# Antibody Fv designs against a Stenotrophomonas DUF2635 protein

The target was a DUF2635 domain-containing protein from Stenotrophomonas: MNTAFLVPRKGLTVLQPRSAKNPTPVPLPAEGATVPLTSYWRRRLAVGDVVHSPPPKAAKTTITDKTGE

The starting Fv, numbered sequentially along each chain, was: VH: QVQLLESGGKLVKPGGSLRLSCAASGFTFSSHAMIWIRQAPGKGLEWISYITHDGYVKIYADSLMGRFTISRDNAKNSLYLQMNSLRTEDTAVYYCARDSLIEESDGDVFRIIDHWGQGTLVTVSS VL: DIVMTQSPLSLPVTPGEPASISCRSSQSVVESNGYNLLEWYLQKPGQSPQLLIYLASNRFSGVPDRFSGSGSGTDFTLKISRVEAEDAGVYYCMQDYGSHNTFGGGTKVEIK

This is the structural model for those sequences.
Amino acid sequence: MNTAFLVPRKGLTVLQPRSAKNPTPVPLPAEGATVPLTSYWRRRLAVGDVVHSPPPKAAKTTITDKTGE
Amino acid sequence: QVQLLESGGKLVKPGGSLRLSCAASGFTFSSHAMIWIRQAPGKGLEWISYITHDGYVKIYADSLMGRFTISRDNAKNSLYLQMNSLRTEDTAVYYCARDSLIEESDGDVFRIIDHWGQGTLVTVSS
Amino acid sequence: DIVMTQSPLSLPVTPGEPASISCRSSQSVVESNGYNLLEWYLQKPGQSPQLLIYLASNRFSGVPDRFSGSGSGTDFTLKISRVEAEDAGVYYCMQDYGSHNTFGGGTKVEIK
């Protein structure tokens, strides 16, 4: 199955599609998730609601982080 | 107006390789996803590959078993299909096709295949 | 892959008479918002395919109103109310629900 790691455009909530197994839609996580490249997701890519990205690596809690962005 | 022109189809032997090109004109190529579709002689249409407008997402039909690679060069308004390990069942007319977006009244967008090239014939024969 | 099955495979039609083509998908092609992601294409003899219907029932620009699409879920129908000579060709349904688009096997409409 073709898949991609997709991240919502900054500040946008993008719902994952409902299905028979998951009748209540849940948002795509702000950090992204791997999704199947169905028509739903290809259309979200086409309009810029999501962007492709490599998945973030699992990270330990860090002491230093940039703030004030 | 919108034109898509495939080229590169020819006779090749099984196991060989061939690269097809599709030259686009009359529209902003870099704004459209693109598709390769093939049709074996006397047979129906088979969707084989898709590439997003920016070239980063590529999808292939399972029947290709990793033998074909889609690519695009937006600076040259060109779409490509690299075909390797060719088999007799790959004999077909190969079409390039353009995806376009249509917006519905609820604001969602859908895609259609609104332009097709004339096709280029690939014959794989010993 | 979602398998699209068309019937009949061949459909000889007298000019002026109706034609009906069936398309069935191996699984639902309905998105949660009710959209049926099904399209119909016509390939006239010697030509590249052209779009007729999208979203199961919407006629594409320039398509005559004698063409109508209907159905939902897994069962879809294309109807031509009064067939004309220029309608000859092979009709294909295509689903755009899954990761891979797939076409039906085609229905050849011949004018008798």
């Amino acid at each position: 199955m073709n898949t991609a790691f997709l991240v919502p455009r900054k500040g946008l909530t993008v719902l994952q599609p409902r299905s028979a197994k998951n009748p209540t839609p849940v948002p795509l996580p702000a950090e992204g998730a791997t999704v199947p490249l169905t028509s739903y997701w290809r259309r979200r890519l086409a309009v810029g609601d999501v962007v492709h990205s490599p998945p973030p690596k699992a990270a330990k809690t860090t002491i230093t982080d940039k703030t004030g962005e | 107006q919108v034109q898509l022109l495939e080229s590169g189809g020819k006779l090749v032997k099984p196991g060989g390789s061939l690269r097809l090109s599709c030259a686009a004109s009359g529209f902003t190529f870099s704004s459209h996803a693109m598709i390769w579709i093939r049709q074996a002689p006397g047979k129906g249409l088979e969707w084989i590959s898709y590439i997003t407008h920016d070239g980063y997402v590529k999808i292939y039909a399972d029947s290709l078993m990793g033998r074909f690679t889609i690519s695009r060069d937006n600076a040259k308004n060109s779409l490509y299909l690299q075909m390797n390990s060719l088999r007799t069942e790959d004999t077909a007319v190969y079409y390039c096709a353009r995806d376009s977006l249509i917006e519905e009244s609820d604001g969602d967008v859908f895609r259609i295949i609104d332009h097709w090239g004339q096709g280029t014939l690939v014959t794989v024969s010993s | 892959d979602i398998v699209m099955t068309q019937s009949p495979l061949s459909l000889p039609v007298t000019p002026g008479e109706p034609a009906s083509i069936s398309c069935r998908s191996s699984q639902s092609v309905v998105e949660s918002n009710g959209y049926n992601l099904l399209e119909w294409y016509l390939q006239k003899p010697g030509q590249s395919p052209q779009l007729l219907i999208y979203l199961a029932s919407n006629r594409f620009s320039g398509v005559p109103d004698r063409f109508s699409g209907s159905g939902s879920g897994t069962d879809f129908t294309l109807k031509i109310s009064r067939v004309e000579a220029e309608d000859a060709g092979v009709y294909y349904c295509m689903q755009d629900y899954g990761s891979h688009n797939t076409f039906g096997g085609g229905t050849k409409v011949e004018i008798k």

All structures and outcomes here were predicted by computation, and none was measured experimentally.

## Heavy-chain tyrosine 56 to arginine

Predicted binding by the tyrosine 56 to arginine variant trailed that of the running best, the starting Fv. In CDR-H2, the tyrosine had rested against the target's His52. With arginine the complex could not be modelled reliably, so the cause was uncertain, though a long cation may suit this arginine-rich target poorly.

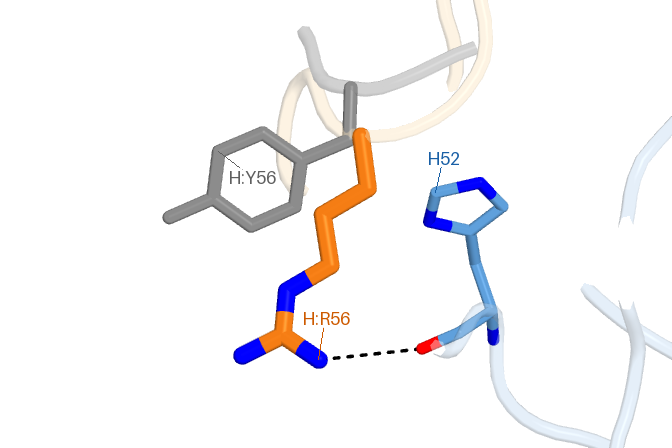
Heavy-chain tyrosine 56 to arginine beside target His52, with the old side chain gray, the new one orange and target residues blue. Dashes in these pictures mark polar contacts in a single prediction; a bond that most other predictions lack is treated as absent in the text.

## Light-chain tyrosine 97 to glycine

With tyrosine 97 changed to glycine, the binder's grip was predicted to stay about the same. This CDR-L3 residue had hydrogen-bonded to target Ser39, backbone to backbone, whereas glycine made no lasting contact. Light-chain Asp96 also lost its backbone hydrogen bond with Ser39, and heavy-chain Val109 left target Val47. These contacts and the ring seemed dispensable, but with nothing gained, tyrosine stayed.

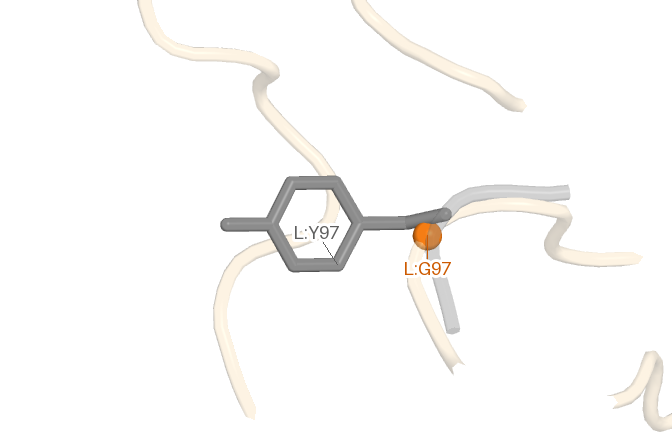
Light-chain tyrosine 97 to glycine, with the old binder overlaid on the new pose and no target residue near enough to draw.

## Light-chain aspartate 96 to glutamine

Changing aspartate 96 to glutamine gave the target a far looser predicted partner. From CDR-L3, the aspartate had formed a salt bridge with target Arg42 and hydrogen bonds with Ser39. Glutamine is longer and uncharged, and either difference might explain why the variant had no trustworthy placement on the target.

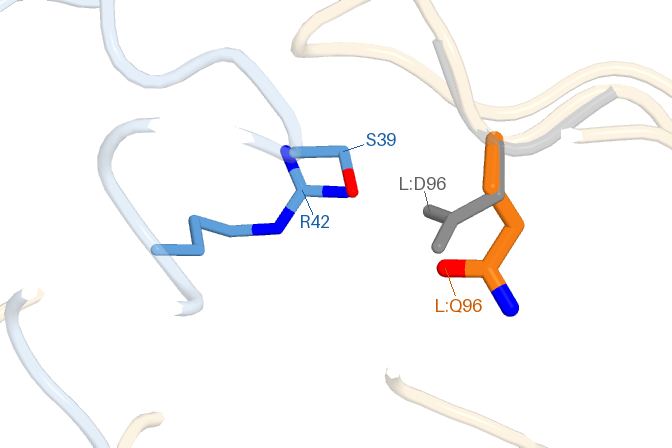
Light-chain aspartate 96 to glutamine, superposed on the earlier pose, with target Ser39 and Arg42.

## Heavy-chain isoleucine 112 to proline

Computed binding by the isoleucine 112 to proline variant surpassed that of the running best, and the change was kept. Neither residue had a persistent target contact from this CDR-H3 position. Heavy-chain Arg111, however, replaced heavy-chain Leu101 against target Ala46, while light-chain Asp96 lost its hydrogen bonds to Ser39. Proline restricts the backbone, so it may have helped indirectly by setting the loop's shape.

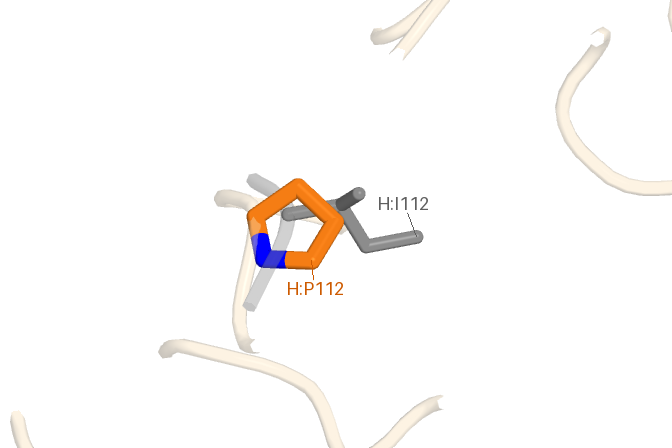
Heavy-chain isoleucine 112 to proline, with no target residue within drawing range.

## Light-chain serine 99 to threonine

With serine 99 changed to threonine, the modelled hold on the target was essentially unchanged. The CDR-L3 serine had lain against target Leu37, and threonine, larger by a methyl group, also reached Asn2, Pro36 and Thr38. The broader footprint brought no evident benefit, and serine remained.

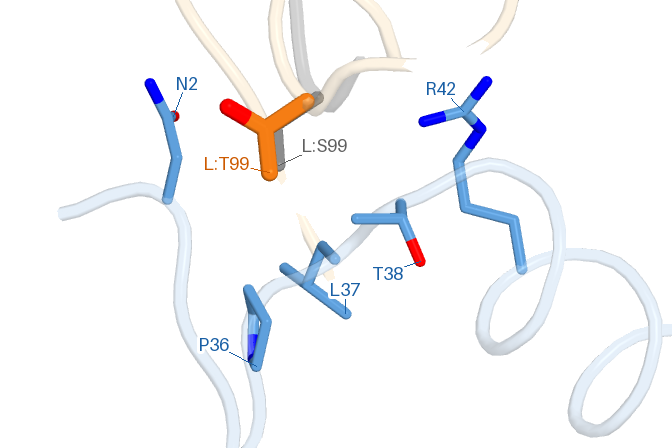
Light-chain serine 99 to threonine among target Asn2, Pro36, Leu37, Thr38 and Arg42.

## Light-chain asparagine 33 to alanine

Changing asparagine 33 to alanine made the binder a looser partner in the prediction. The CDR-L1 asparagine had only grazed target Arg43. Alanine made no regular contact, although light-chain Asp96 regained a backbone hydrogen bond with Ser39. These small shifts hardly explained the loss; the asparagine may have supported its own loop.

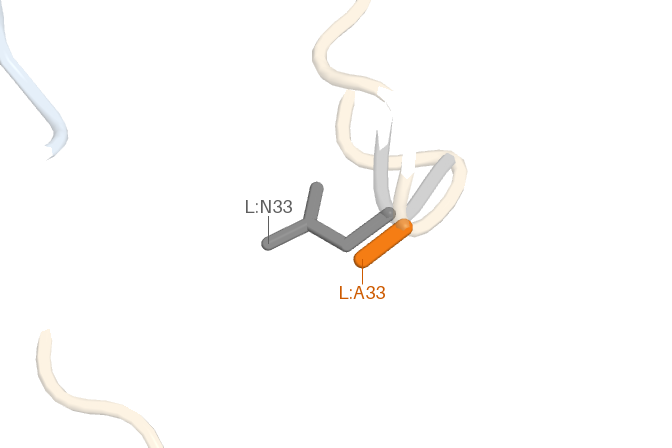
Light-chain asparagine 33 to alanine, with the old binder overlaid on the new pose and no target residue close enough to show.

## Light-chain aspartate 96 to tryptophan

Predicted binding by the aspartate 96 to tryptophan variant fell far below that of the running best. The aspartate's salt bridge to target Arg42 could not be made by a large neutral ring, and no dependable complex emerged. As with glutamine, lost charge and added size were both plausible causes.

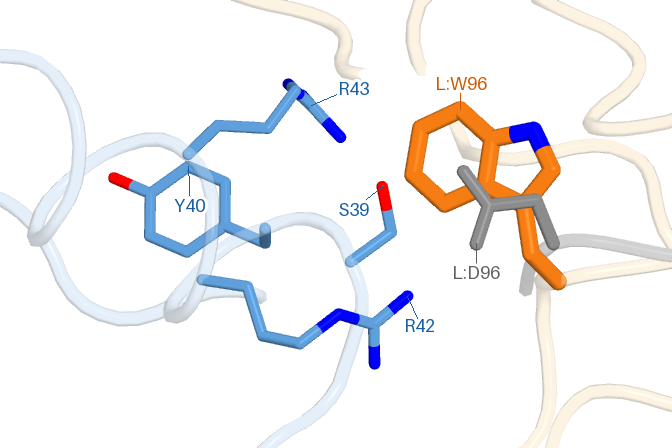
Light-chain aspartate 96 to tryptophan, superposed on the earlier pose, with target Ser39, Tyr40, Arg42 and Arg43.

## Heavy-chain tyrosine 56 to threonine

With tyrosine 56 changed to threonine, the binder's hold was predicted to tighten, and this design became the running best. Threonine sat against target His52 just as tyrosine had, so the contacts alone did not account for the gain. Taken with the arginine result, it suggested that a compact, neutral side chain fitted here better than a large one.

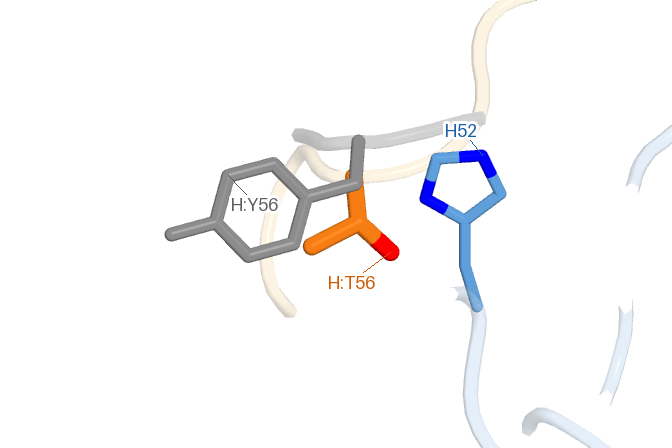
Heavy-chain tyrosine 56 to threonine next to target His52.

## Light-chain aspartate 96 to asparagine

Changing aspartate 96 to asparagine left the target with a much weaker predicted partner, one whose docking was uncertain. Asparagine has nearly the shape of aspartate and can hydrogen-bond, but cannot form the salt bridge to target Arg42. Since glutamine, tryptophan and now this close mimic all fared badly, the negative charge was probably what mattered.

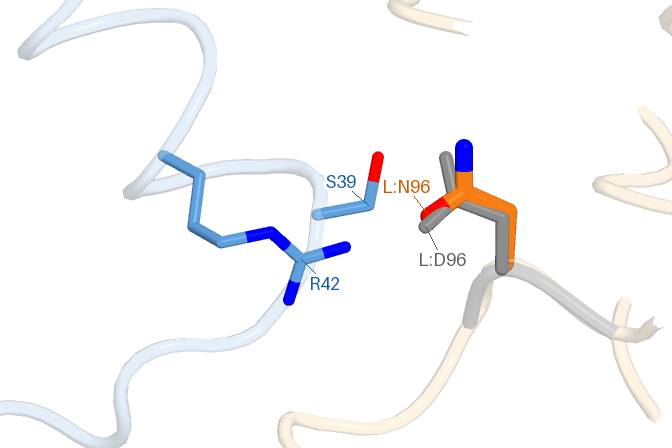
Light-chain aspartate 96 to asparagine, superposed on the earlier pose, with target Ser39 and Arg42.

## Light-chain glutamate 31 to alanine

Modelled binding by the glutamate 31 to alanine variant lagged far behind that of the running best. This CDR-L1 glutamate had formed a salt bridge with target Arg43, leaned on Tyr40 and hydrogen-bonded to the Tyr40 backbone. Alanine lacks both the reach and the charge, and the variant found no convincing binding position. The glutamate looked like another anchor, though its roles could not be separated.

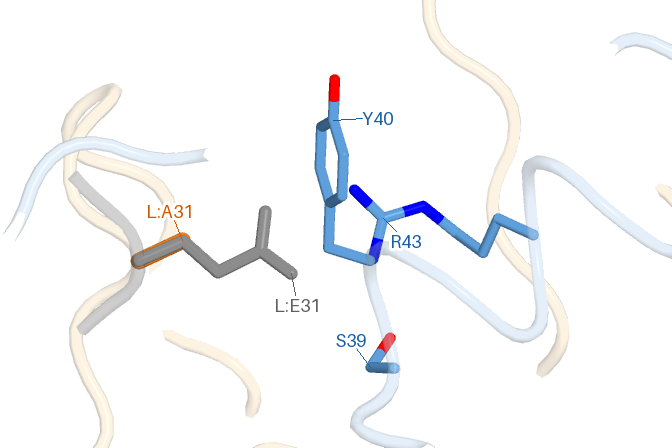
Light-chain glutamate 31 to alanine, superposed on the earlier pose, with target Ser39, Tyr40 and Arg43.

## Heavy-chain phenylalanine 110 to leucine

With phenylalanine 110 changed to leucine, the computed grip held about level. The CDR-H3 ring had lain against target Arg43, which leucine only brushed. Light-chain Tyr35 now met that arginine, perhaps compensating. Light-chain Ser99 also gained a hydrogen bond to the backbone of target Asn2, as heavy-chain Ile59 lost touch with that residue. Phenylalanine was retained.

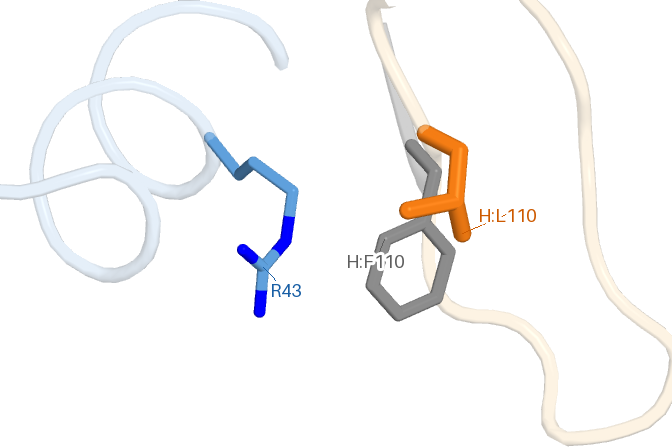
Heavy-chain phenylalanine 110 to leucine beside target Arg43.

## Light-chain serine 99 to threonine, with heavy-chain Thr56

Changing serine 99 to threonine in this newer background left predicted binding much as it was. Here the serine had hydrogen-bonded to the backbone of target Leu37, whereas threonine nestled against Pro36, Leu37 and Thr38. Trading the hydrogen bond for packing seemed an even exchange, and serine again stayed.

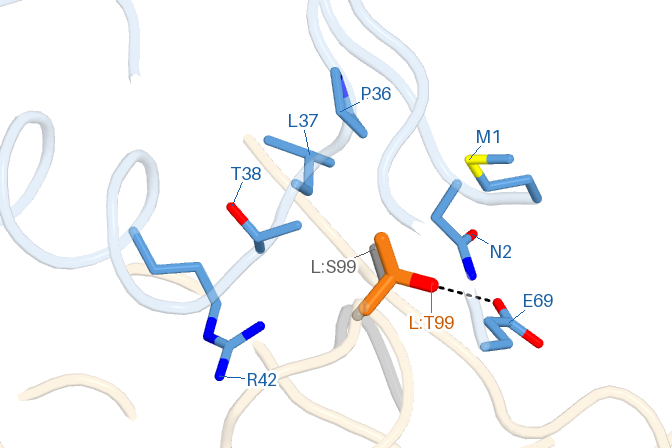
Light-chain serine 99 to threonine with target Met1, Asn2, Pro36, Leu37, Thr38, Arg42 and Glu69.

## Light-chain leucine 37 to glutamine

Predicted binding by the leucine 37 to glutamine variant fell short of that of the running best. Both CDR-L1 side chains only skimmed target Ser39 and Arg43. Backbone hydrogen bonds even appeared between heavy-chain Thr56 and target His52, and between light-chain Asp96 and target Ser39. The contacts did not explain the decline; possibly a nonpolar residue better supported the surrounding loops.

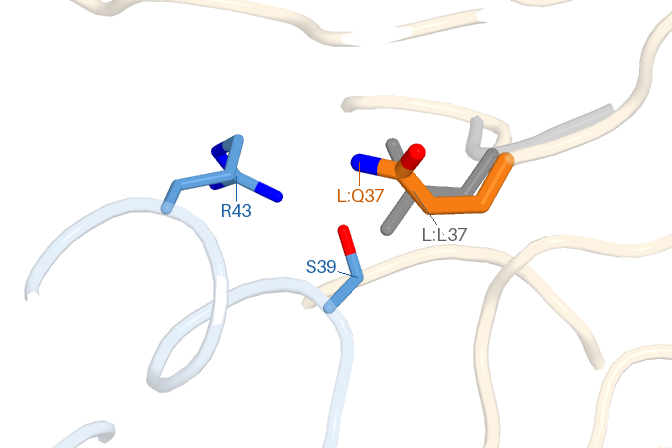
Light-chain leucine 37 to glutamine near target Ser39 and Arg43.

## Heavy-chain arginine 111 to leucine

With arginine 111 changed to leucine, the binder was predicted to hold more tightly, and the change was carried forward. The CDR-H3 arginine had touched target Ala46. Leucine kept that contact and added Arg43, while light-chain Leu37 settled against target Ser39. The likely benefit was removing a positive charge beside the target's arginines while fitting a modest hydrophobic group against the helix.

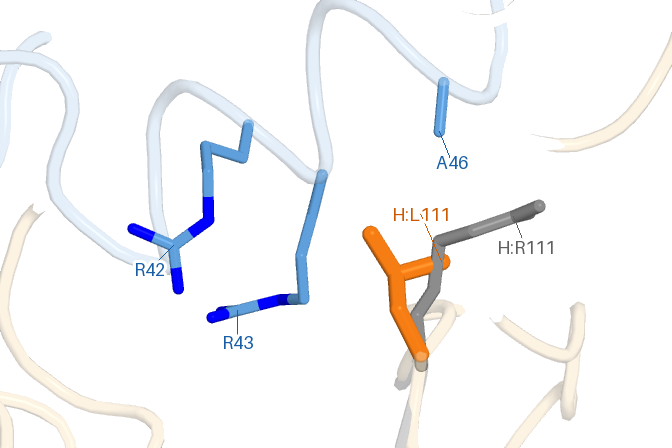
Heavy-chain arginine 111 to leucine with target Arg42, Arg43 and Ala46.

## Heavy-chain leucine 111 to phenylalanine

Changing leucine 111 to phenylalanine produced a far looser partner in the model. The ring still met target Arg43 and Ala46, but heavy-chain Thr56 came away from target His52. That loss was a thin explanation for so large a drop. Perhaps the bulkier, more rigid side chain shifted how the Fv sat; hydrophobicity alone did not appear sufficient.

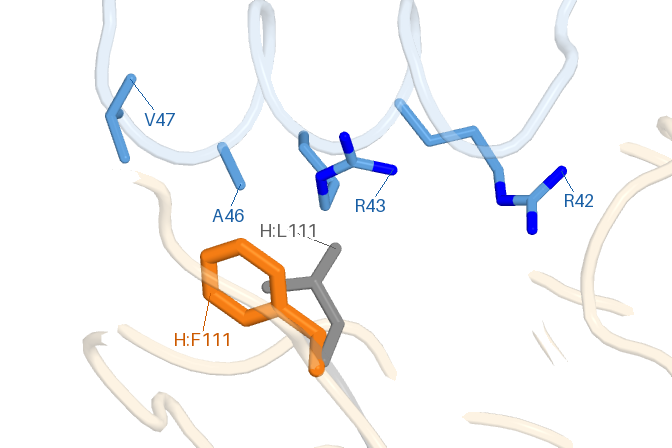
Heavy-chain leucine 111 to phenylalanine with target Arg42, Arg43, Ala46 and Val47.

## Heavy-chain aspartate 108 to glutamate

Computed binding by the aspartate 108 to glutamate variant resembled that of the running best. From CDR-H3, either acid formed salt bridges with target Arg43 and Arg44, whose flexible side chains presumably accommodated the extra methylene. Aspartate was kept.

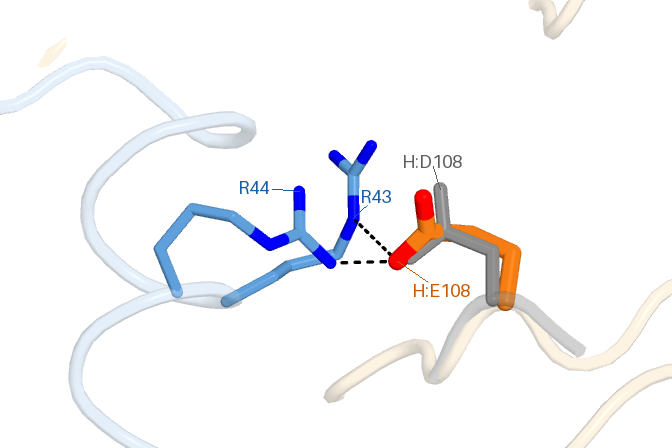
Heavy-chain aspartate 108 to glutamate facing target Arg43 and Arg44.

## The resulting design

The best design carried three heavy-chain changes: isoleucine 112 to proline, tyrosine 56 to threonine and arginine 111 to leucine. It was predicted to bind far better than the starting Fv, with a confidently modelled interface.

Its sequence was: VH: QVQLLESGGKLVKPGGSLRLSCAASGFTFSSHAMIWIRQAPGKGLEWISYITHDGTVKIYADSLMGRFTISRDNAKNSLYLQMNSLRTEDTAVYYCARDSLIEESDGDVFLPIDHWGQGTLVTVSS VL: DIVMTQSPLSLPVTPGEPASISCRSSQSVVESNGYNLLEWYLQKPGQSPQLLIYLASNRFSGVPDRFSGSGSGTDFTLKISRVEAEDAGVYYCMQDYGSHNTFGGGTKVEIK

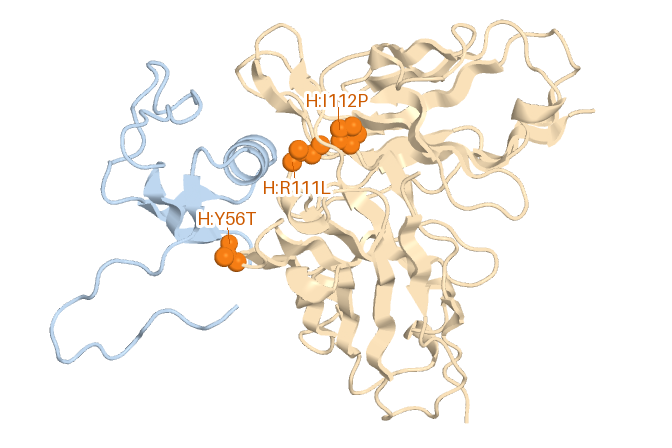
The final complex, with the target pale blue, the binder pale orange and side chains that differ from the start shown as orange spheres.

## What the predictions favored

The interface centered on the target's helix from Ser39 to Val47, and the predictions favored acids facing its arginines. Light-chain Asp96 paired with Arg42 and light-chain Glu31 with Arg43, and every neutral replacement tried at these positions was very costly. Heavy-chain position 108 bridged Arg43 and Arg44 with either aspartate or glutamate; no neutral residue was tried there.

Around those charges, the models favored side chains of moderate size: leucine at heavy-chain 111 against target Arg43 and Ala46, and threonine at heavy-chain 56 against target His52. Heavy-chain Pro112 and light-chain Asn33 and Leu37 were preferred despite little direct contact, possibly for loop support. Light-chain positions 97 and 99 and heavy-chain 110 tolerated the alternatives tried.

The predictions argued against neutralizing the light-chain acids, placing arginine at heavy-chain 56 or 111, and enlarging Leu111 to phenylalanine. Extra contacts alone were no guarantee of tighter predicted binding.